# Substitutions in a minibinder against a Type VI secretion protein

The target is a bacterial Type VI secretion protein.

Target sequence: MALNAYLKLNASRQGQILGSVTQKGREGTIAVIAAHHMVVGPRDPASGRPMGKRMHMPFVITKEVDRSSPLLYSVLCNNENLSSVDLQFYTPDRTGVERPHFAVSLTNANISSIDYRMPNSKNPHTARLPAREEIAFTYEKISWTWLEGNISAADDWAMPR

Starting binder sequence: DDDDDDDDDDDDFIRLKLTAPKNAPEGERFAEAMSRQLAQSDPSPDQYAAAQAIIRVMRRAIEERAAEEARRS

Backbone model:
Amino acid sequence: MALNAYLKLNASRQGQILGSVTQKGREGTIAVIAAHHMVVGPRDPASGRPMGKRMHMPFVITKEVDRSSPLLYSVLCNNENLSSVDLQFYTPDRTGVERPHFAVSLTNANISSIDYRMPNSKNPHTARLPAREEIAFTYEKISWTWLEGNISAADDWAMPR
Amino acid sequence: DDDDDDDDDDDDFIRLKLTAPKNAPEGERFAEAMSRQLAQSDPSPDQYAAAQAIIRVMRRAIEERAAEEARRS
């Protein structure tokens, strides 16, 4: 059931920020539990007609704390530019073997927030779980790729639409 | 008078949202808040070590930023 996604980050000052994944072919990536994103076309509330330019909301991922986490807080605290943020989604094929199927790339991103979530030690169901982080990325450019057939699109906020 | 909120729906996780700080003092307040939450939470050794690594790196980044801000003043 679960969709598995893996993240690669390159910071302008620090270089690649390594995660804790050890699976062959994905070594040093950051395991991602969830992602969500929204791009909205603003509308006149009275008429519903389009008005103005698309608005890109931050791209948000959820991960467990891993070896990348301290460096991500450094990126946040220094507002360091991330030259690339690359998220690769995998899906199992009919035999259960995971294959890449969808990708999102952010160019010239920054971390706008990290929502740190520590398990409540008084709840026996969750007390031993790793902490989680929701990380919000703002960006200059985003691209999406469906890997079967290499179907892709991109949007750059600096370009008129 | 109404105790319906005693059953905290956050009972699975205790949350702390951090944003990009505007200056070094704001960054210091974030690191301090995380340290207080850790002190109150009775963490496992692994949870403690991970949180301490985060706090240490945050404080180092804040110190570097404070030094830079001092040079600009």

All structures and binding changes here are computed, not measured, and reflect how a structure prediction model rates each variant's interface.

Mutant 1. Gln47Met and Met58Tyr both alter the binder's third helix. Gln47 lies against target Met118 and hydrogen-bonds to the target backbone at Ala127 and Leu129, while Met58 rests on target Tyr73 and Cys77. The pair is predicted to impair binding, so the starting design remains the current lead. Met47 touches target Met118 and Pro119 but cannot make those hydrogen bonds, and Tyr58 keeps only the Cys77 contact. Either loss could be responsible.

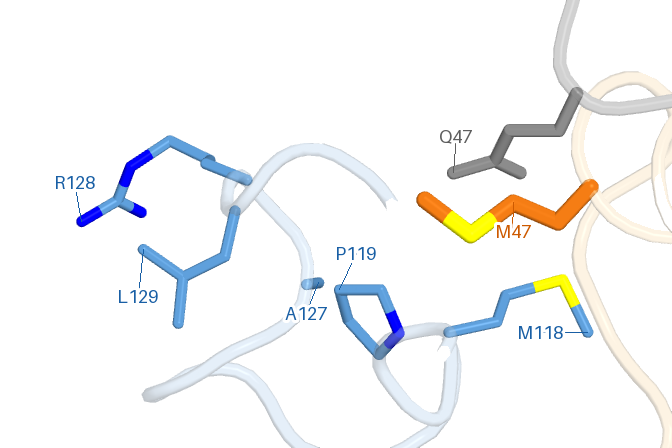
Gln47Met near target Met118, Pro119, Ala127 and Leu129, with the old side chain gray, the new one orange and target residues blue. Dashes in these pictures mark polar contacts in a single prediction; a bond that most other predictions lack is treated as absent in the text.

Mutant 2. Ser41Phe replaces a loop residue that touches target Met118, and Glu64Pro replaces a third-helix residue with no steady target contact. The modelled interaction gets weaker. The model cannot place this binder confidently, so its contacts offer no explanation. Proline may disrupt the helix, or phenylalanine may crowd the loop.

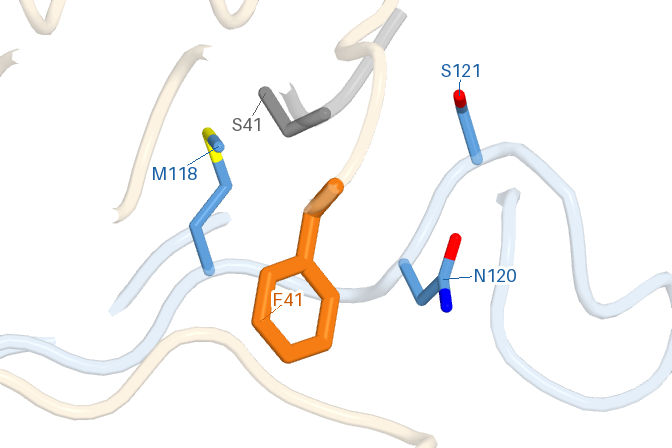
Ser41Phe beside target Met118, Asn120 and Ser121.

Mutant 3. Ile54Trp enlarges a third-helix side chain that nestles among target Val65, Ser69, Pro70 and Tyr73. By the model, this mutant is far less likely to bind. No reliable arrangement of the complex emerges, but a reasonable inference is that tryptophan's broad, rigid rings do not fit the space isoleucine fills.

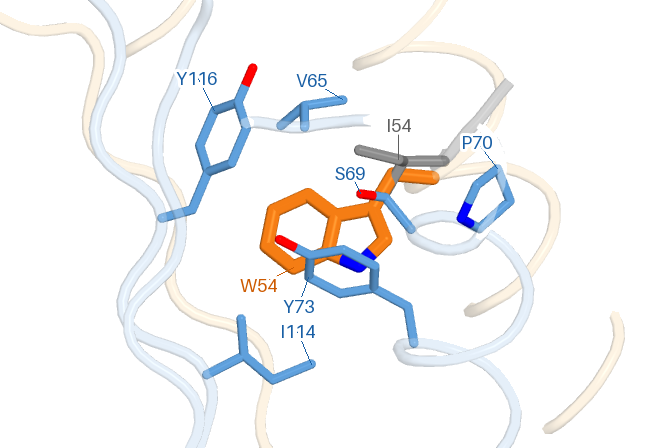
Ile54Trp laid onto the earlier design's pose, among target Val65, Ser69, Pro70 and Tyr73.

Mutant 4. Ile54Ser puts a small polar side chain at the same site, removing the hydrocarbon that meets target Val65, Ser69, Pro70 and Tyr73. The result is far inferior by the score, and the binder's placement is again uncertain. Serine probably leaves this largely nonpolar patch unfilled. Together with the tryptophan result, this suggests a need for a medium-sized hydrophobic residue.

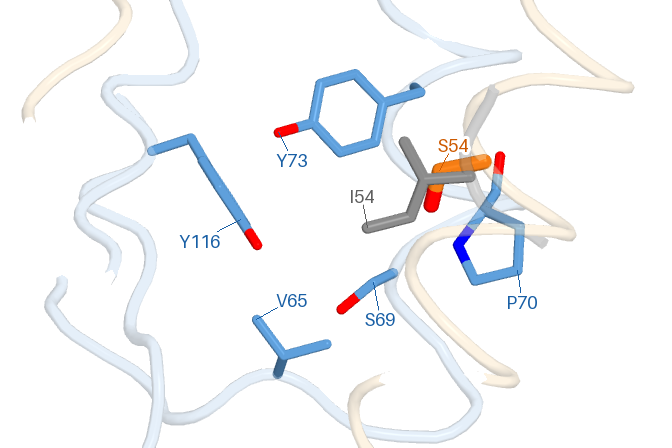
Ile54Ser with target Val65, Ser69, Pro70, Tyr73 and Tyr116.

Mutant 5. Gln47His changes the glutamine that touches target Met118 and bonds to the backbone of target Ala127 and Leu129. The substitution is predicted to improve binding, and this mutant becomes the current lead. His47 keeps the Leu129 hydrogen bond and lies against both Met118 and Pro119 of the target. Elsewhere, binder Ile14, Asp42 and Ile62 gain contacts with target Met118, Ser121 and Cys77, respectively. Methionine also reaches Pro119 in mutant 1, so histidine's advantage may lie in combining that packing with a hydrogen bond.

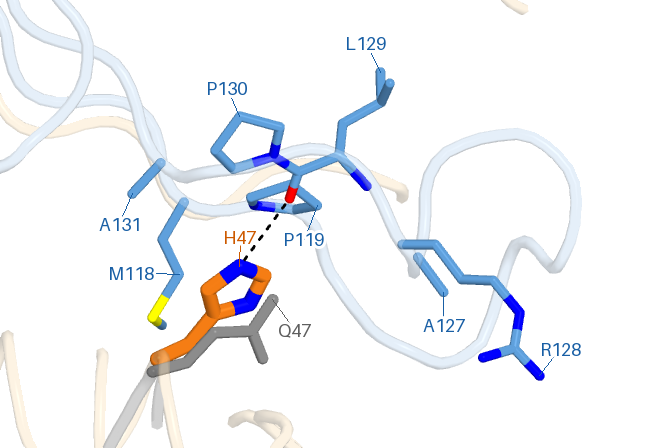
Gln47His beside target Met118, Pro119 and the loop from Ala127 to Ala131.

Mutant 6. Leu16Lys is paired with Ala50Ile. Leu16, in the binder's strand, shares a backbone hydrogen bond with target Tyr116, and Ala50, in the third helix, only grazes target Val65. The modelled interaction gets much weaker than the current lead's, with no trustworthy structure to inspect. A charge in nonpolar surroundings or extra bulk in a tight space could each account for this.

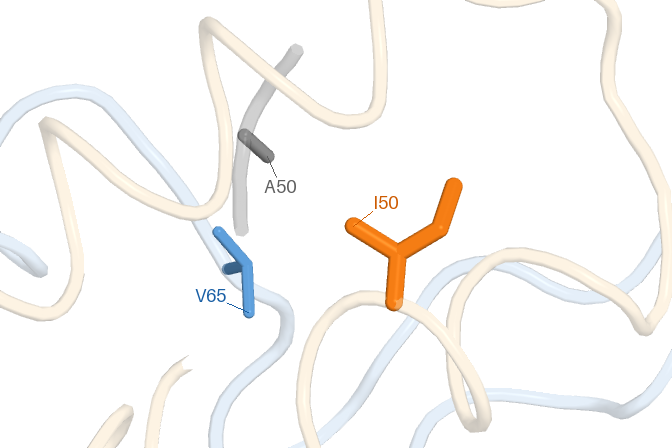
Ala50Ile laid onto the earlier design's pose, next to target Val65.

Mutant 7. Leu16Gln alone changes the strand residue paired with target Tyr116, making it polar but uncharged. This is predicted to impair binding severely, and the model settles on no dependable complex. Glutamine has the same backbone groups as leucine, so the side chain is the likely cause: hydrophobic packing here may hold the strand in position for pairing.

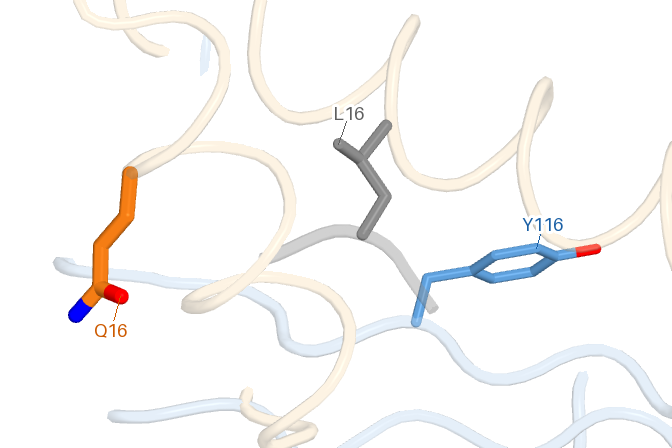
Leu16Gln laid onto the earlier design's pose, next to target Tyr116.

Mutant 8. Val57Leu lengthens a third-helix side chain that sits against target Pro70. Predicted binding is about the same, and the current lead is kept. Leu57 still touches Pro70 and finds no new partner, which suggests that the extra carbon has little to do.

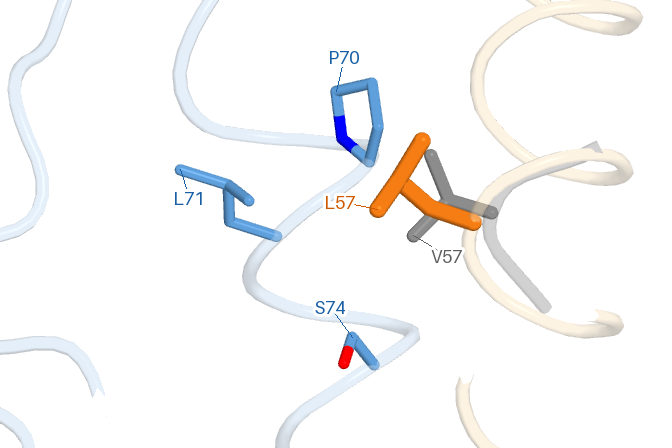
Val57Leu near target Pro70, Leu71 and Ser74.

Mutant 9. Asp12Gln and Arg15Glu alter charges in and just before the binder's strand. Asp12 pairs through its backbone with target Asn120 and hydrogen-bonds to target Asn123. Arg15 forms a salt bridge with target Asp115 but lies close to the positive target Arg117. By the score, the mutant is level with the current lead, and neither substitution is retained. Gln12 keeps the backbone pairing and exchanges Asn123 for target Thr126. Glu15 now bridges to Arg117 but sits near the negative Asp115. With opposite charges side by side on the target, reversing the binder's charge probably just swaps the attraction and the repulsion.

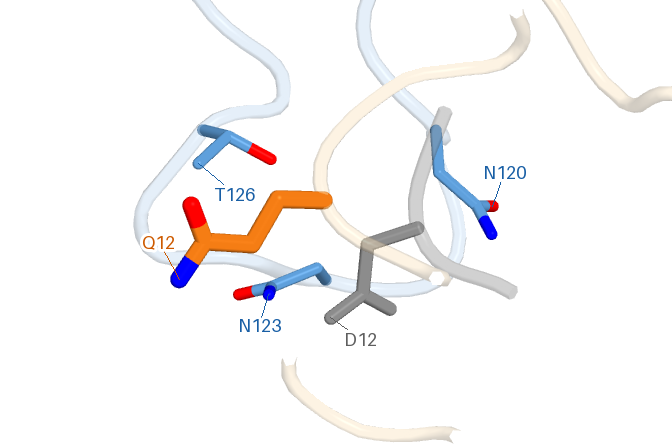
Asp12Gln with target Asn120, Asn123 and Thr126.

Mutant 10. Leu16Ile moves the side-chain branch of the residue whose backbone bonds to target Tyr116. The modelled interaction gets stronger, and Ile16 joins His47 in the current lead. The backbone bond persists. Binder Ile14 and Ala51 gain contacts with target Asn120 and Met118, respectively, while binder Met34 and Leu38 lose contacts. These exchanges do not clearly explain the gain. Isoleucine stays hydrophobic and generally favors strands, so it may steady the pairing.

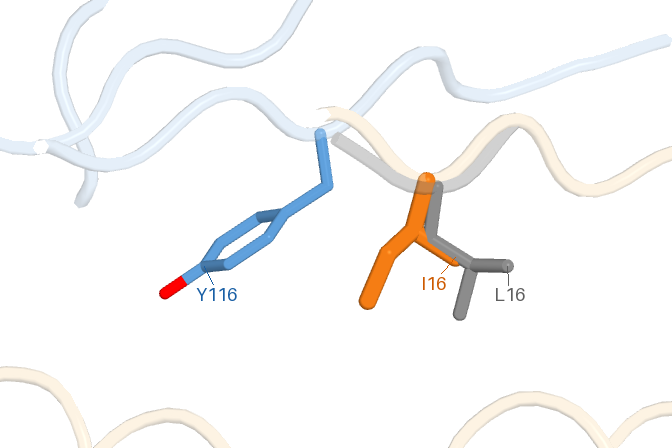
Leu16Ile beside target Tyr116.

Mutant 11. Thr19Ser and Arg65Lys each swap a residue for a chemical relative. Thr19, in the strand, brushes target Leu76, Ser112 and Ser113, and Arg65, in the third helix, hydrogen-bonds to the backbone of target Cys77. The model finds this mutant much less likely to bind. Ser19 makes the same faint contacts, whereas Lys65 loses the hydrogen bond and only skims target Cys77 and Asn78. That lost bond is a plausible cause, though serine's lower preference for strands could also contribute.

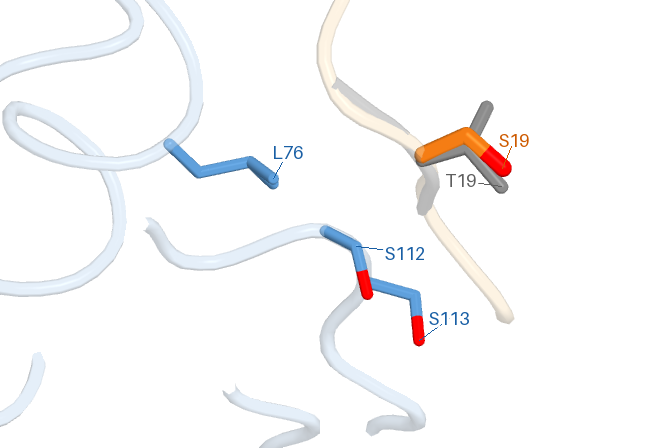
Thr19Ser near target Leu76, Ser112 and Ser113.

Mutant 12. Ile16Val shortens the strand residue paired with target Tyr116, and Pro43Asn replaces a loop proline resting on target Met118. Together they are predicted to impair binding greatly. The binder's position is too uncertain to read contacts from. Valine may be too small, or the loop may miss proline's rigidity and nonpolar surface, and the two effects cannot be separated.

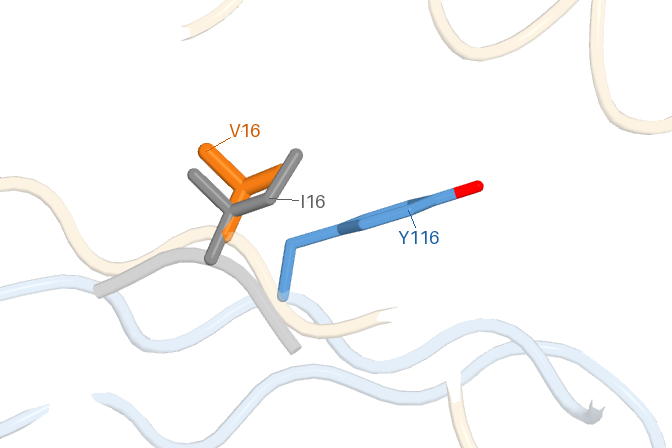
Ile16Val beside target Tyr116.

Mutant 13. Phe13Tyr adds a hydroxyl to a strand residue lying across target Arg117, Met118 and Pro119, while Val57Ala trims a helix residue that touches target Pro70 and Ser74 in the current lead. The mutant is superior by the score, and both substitutions are carried forward. Tyr13 keeps the same partners, and Ala57 retains only Pro70. Binder Met34, Leu38 and Ile54 gain contacts with target Tyr116, Met118 and Ser69, respectively, although binder Asp42 and Ala51 lose some. The helices may settle more comfortably against the target, but neither substitution can be credited alone.

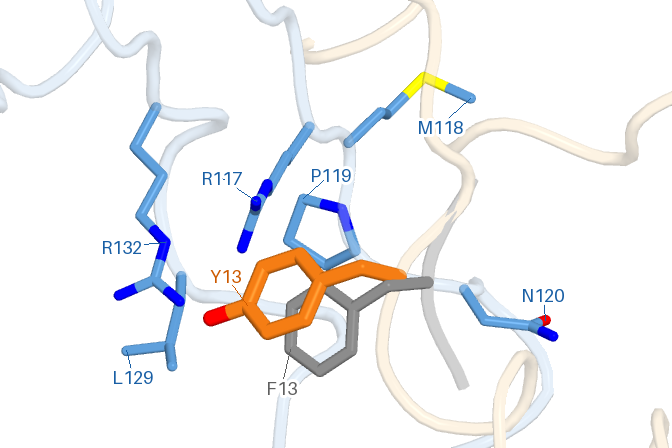
Phe13Tyr with target Arg117, Met118, Pro119 and nearby residues.

Mutant 14. Lys17Tyr puts an aromatic ring in place of a strand lysine that leans on target Asp115. The modelled interaction is essentially unchanged, so Lys17 stays. Tyr17 touches target Ser113 as well as Asp115, but the added contact with this polar surface appears to be worth little.

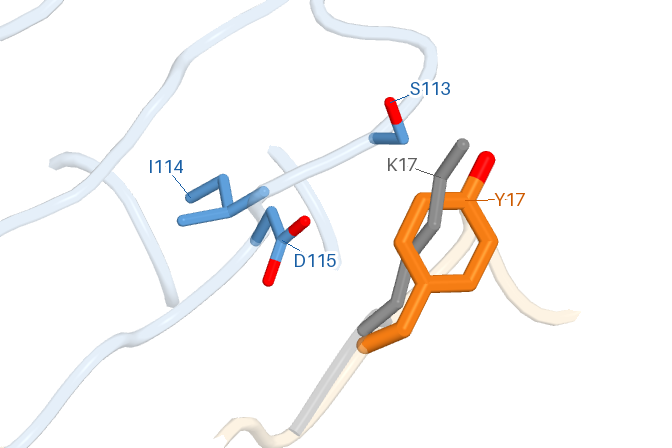
Lys17Tyr alongside target Ser113, Ile114 and Asp115.

Mutant 15. Asp11Pro changes a first-helix residue that makes a backbone hydrogen bond to target Asn120. By the model, binding is about as likely as before, and the current lead stands. Pro11 loses the bond and makes only glancing contact with Asn120, so this peripheral interaction seems dispensable.

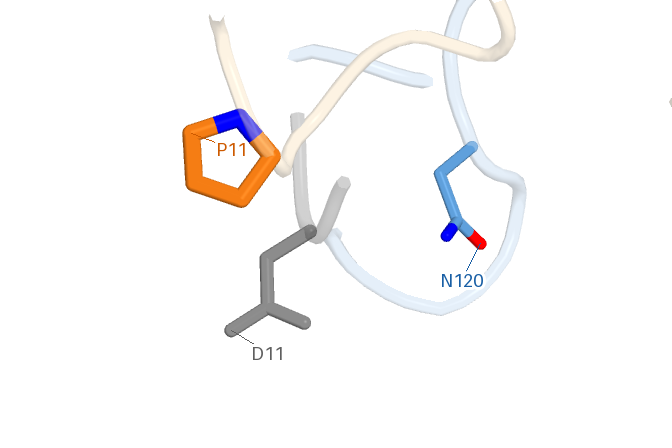
Asp11Pro next to target Asn120.

Mutant 16. Leu18Tyr and Pro21Leu enlarge residues in the strand and the following loop. Leu18 presses against target Tyr73 and pairs with the backbone of target Ile114, while Pro21 touches target Cys77. The combination is far inferior by the score. Tyr18 keeps those contacts and adds target Leu76 and Cys77, and Leu21 still meets Cys77, but binder Ile62 no longer does. The contacts alone do not explain so large a drop. Tyrosine may crowd the junction of strand and helix, or the loop may need proline's stiffness.

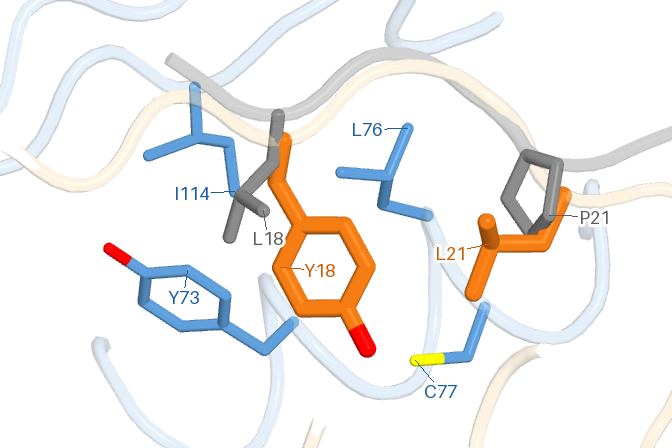
Leu18Tyr and Pro21Leu with target Tyr73, Leu76, Cys77 and Ile114.

Mutant 17. Arg15Val removes the charge from a strand residue lying against the similarly charged target Arg117. Predicted binding hardly moves, and the substitution is not kept. Val15 touches target Asp115 and Arg117, binder Ala51 meets target Tyr116, and binder Glu68 gains a salt bridge with target Arg13. As in mutant 9, the charge at position 15 appears to matter little.

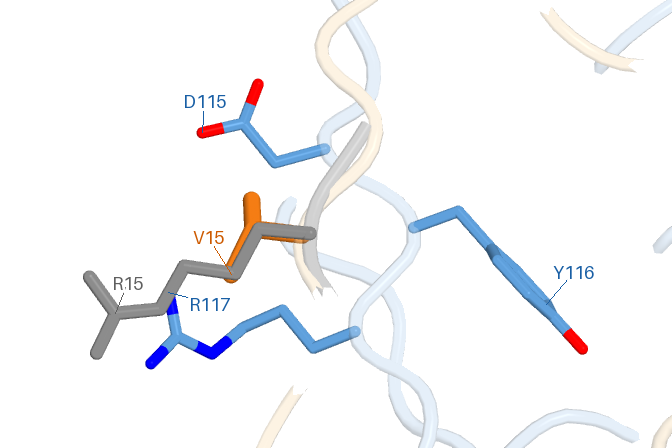
Arg15Val alongside target Asp115, Tyr116 and Arg117.

The best design overall is mutant 13, which carries Phe13Tyr, Leu16Ile, Gln47His and Val57Ala. It is far superior to the starting design by the score, and its interface is predicted with confidence.

Final binder sequence: DDDDDDDDDDDDYIRIKLTAPKNAPEGERFAEAMSRQLAQSDPSPDHYAAAQAIIRAMRRAIEERAAEEARRS

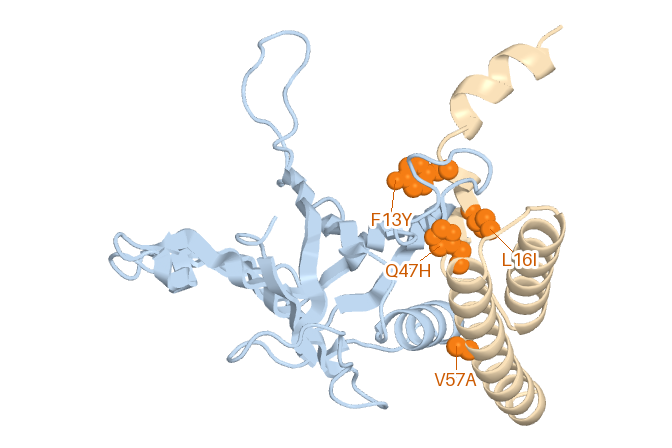
The whole final complex, with the target pale blue, the binder pale orange and side chains that differ from the start as orange spheres.

The predictions favor a binder that lays a strand along the target from Ser112 to Asn120, paired through the backbones of binder positions 12, 14, 16, 18 and 20. Position 16 wants a hydrophobic side chain, with isoleucine the best of those tried. The best design also holds an aromatic ring at 13 over target Arg117 to Pro119, and leucine at 18 against target Tyr73.

On the binder's third helix, the predictions favor histidine at 47, where it both packs against the target and bonds to its backbone, and a medium-sized hydrophobic residue such as isoleucine at 54. Binder Met58 and Arg65, which meet the target helix around Cys77, are worth keeping, as are Leu18, Pro21 and Pro43, although the evidence for each comes from double mutants.

Binder positions 11, 12, 15, 17 and 57 appear tolerant of the changes tried. The clearest things to avoid, by the model, are a polar side chain at 16 and a very bulky or small polar one at 54. Extra contacts alone do not reliably improve predicted binding, and swaps between similar residues are not automatically safe.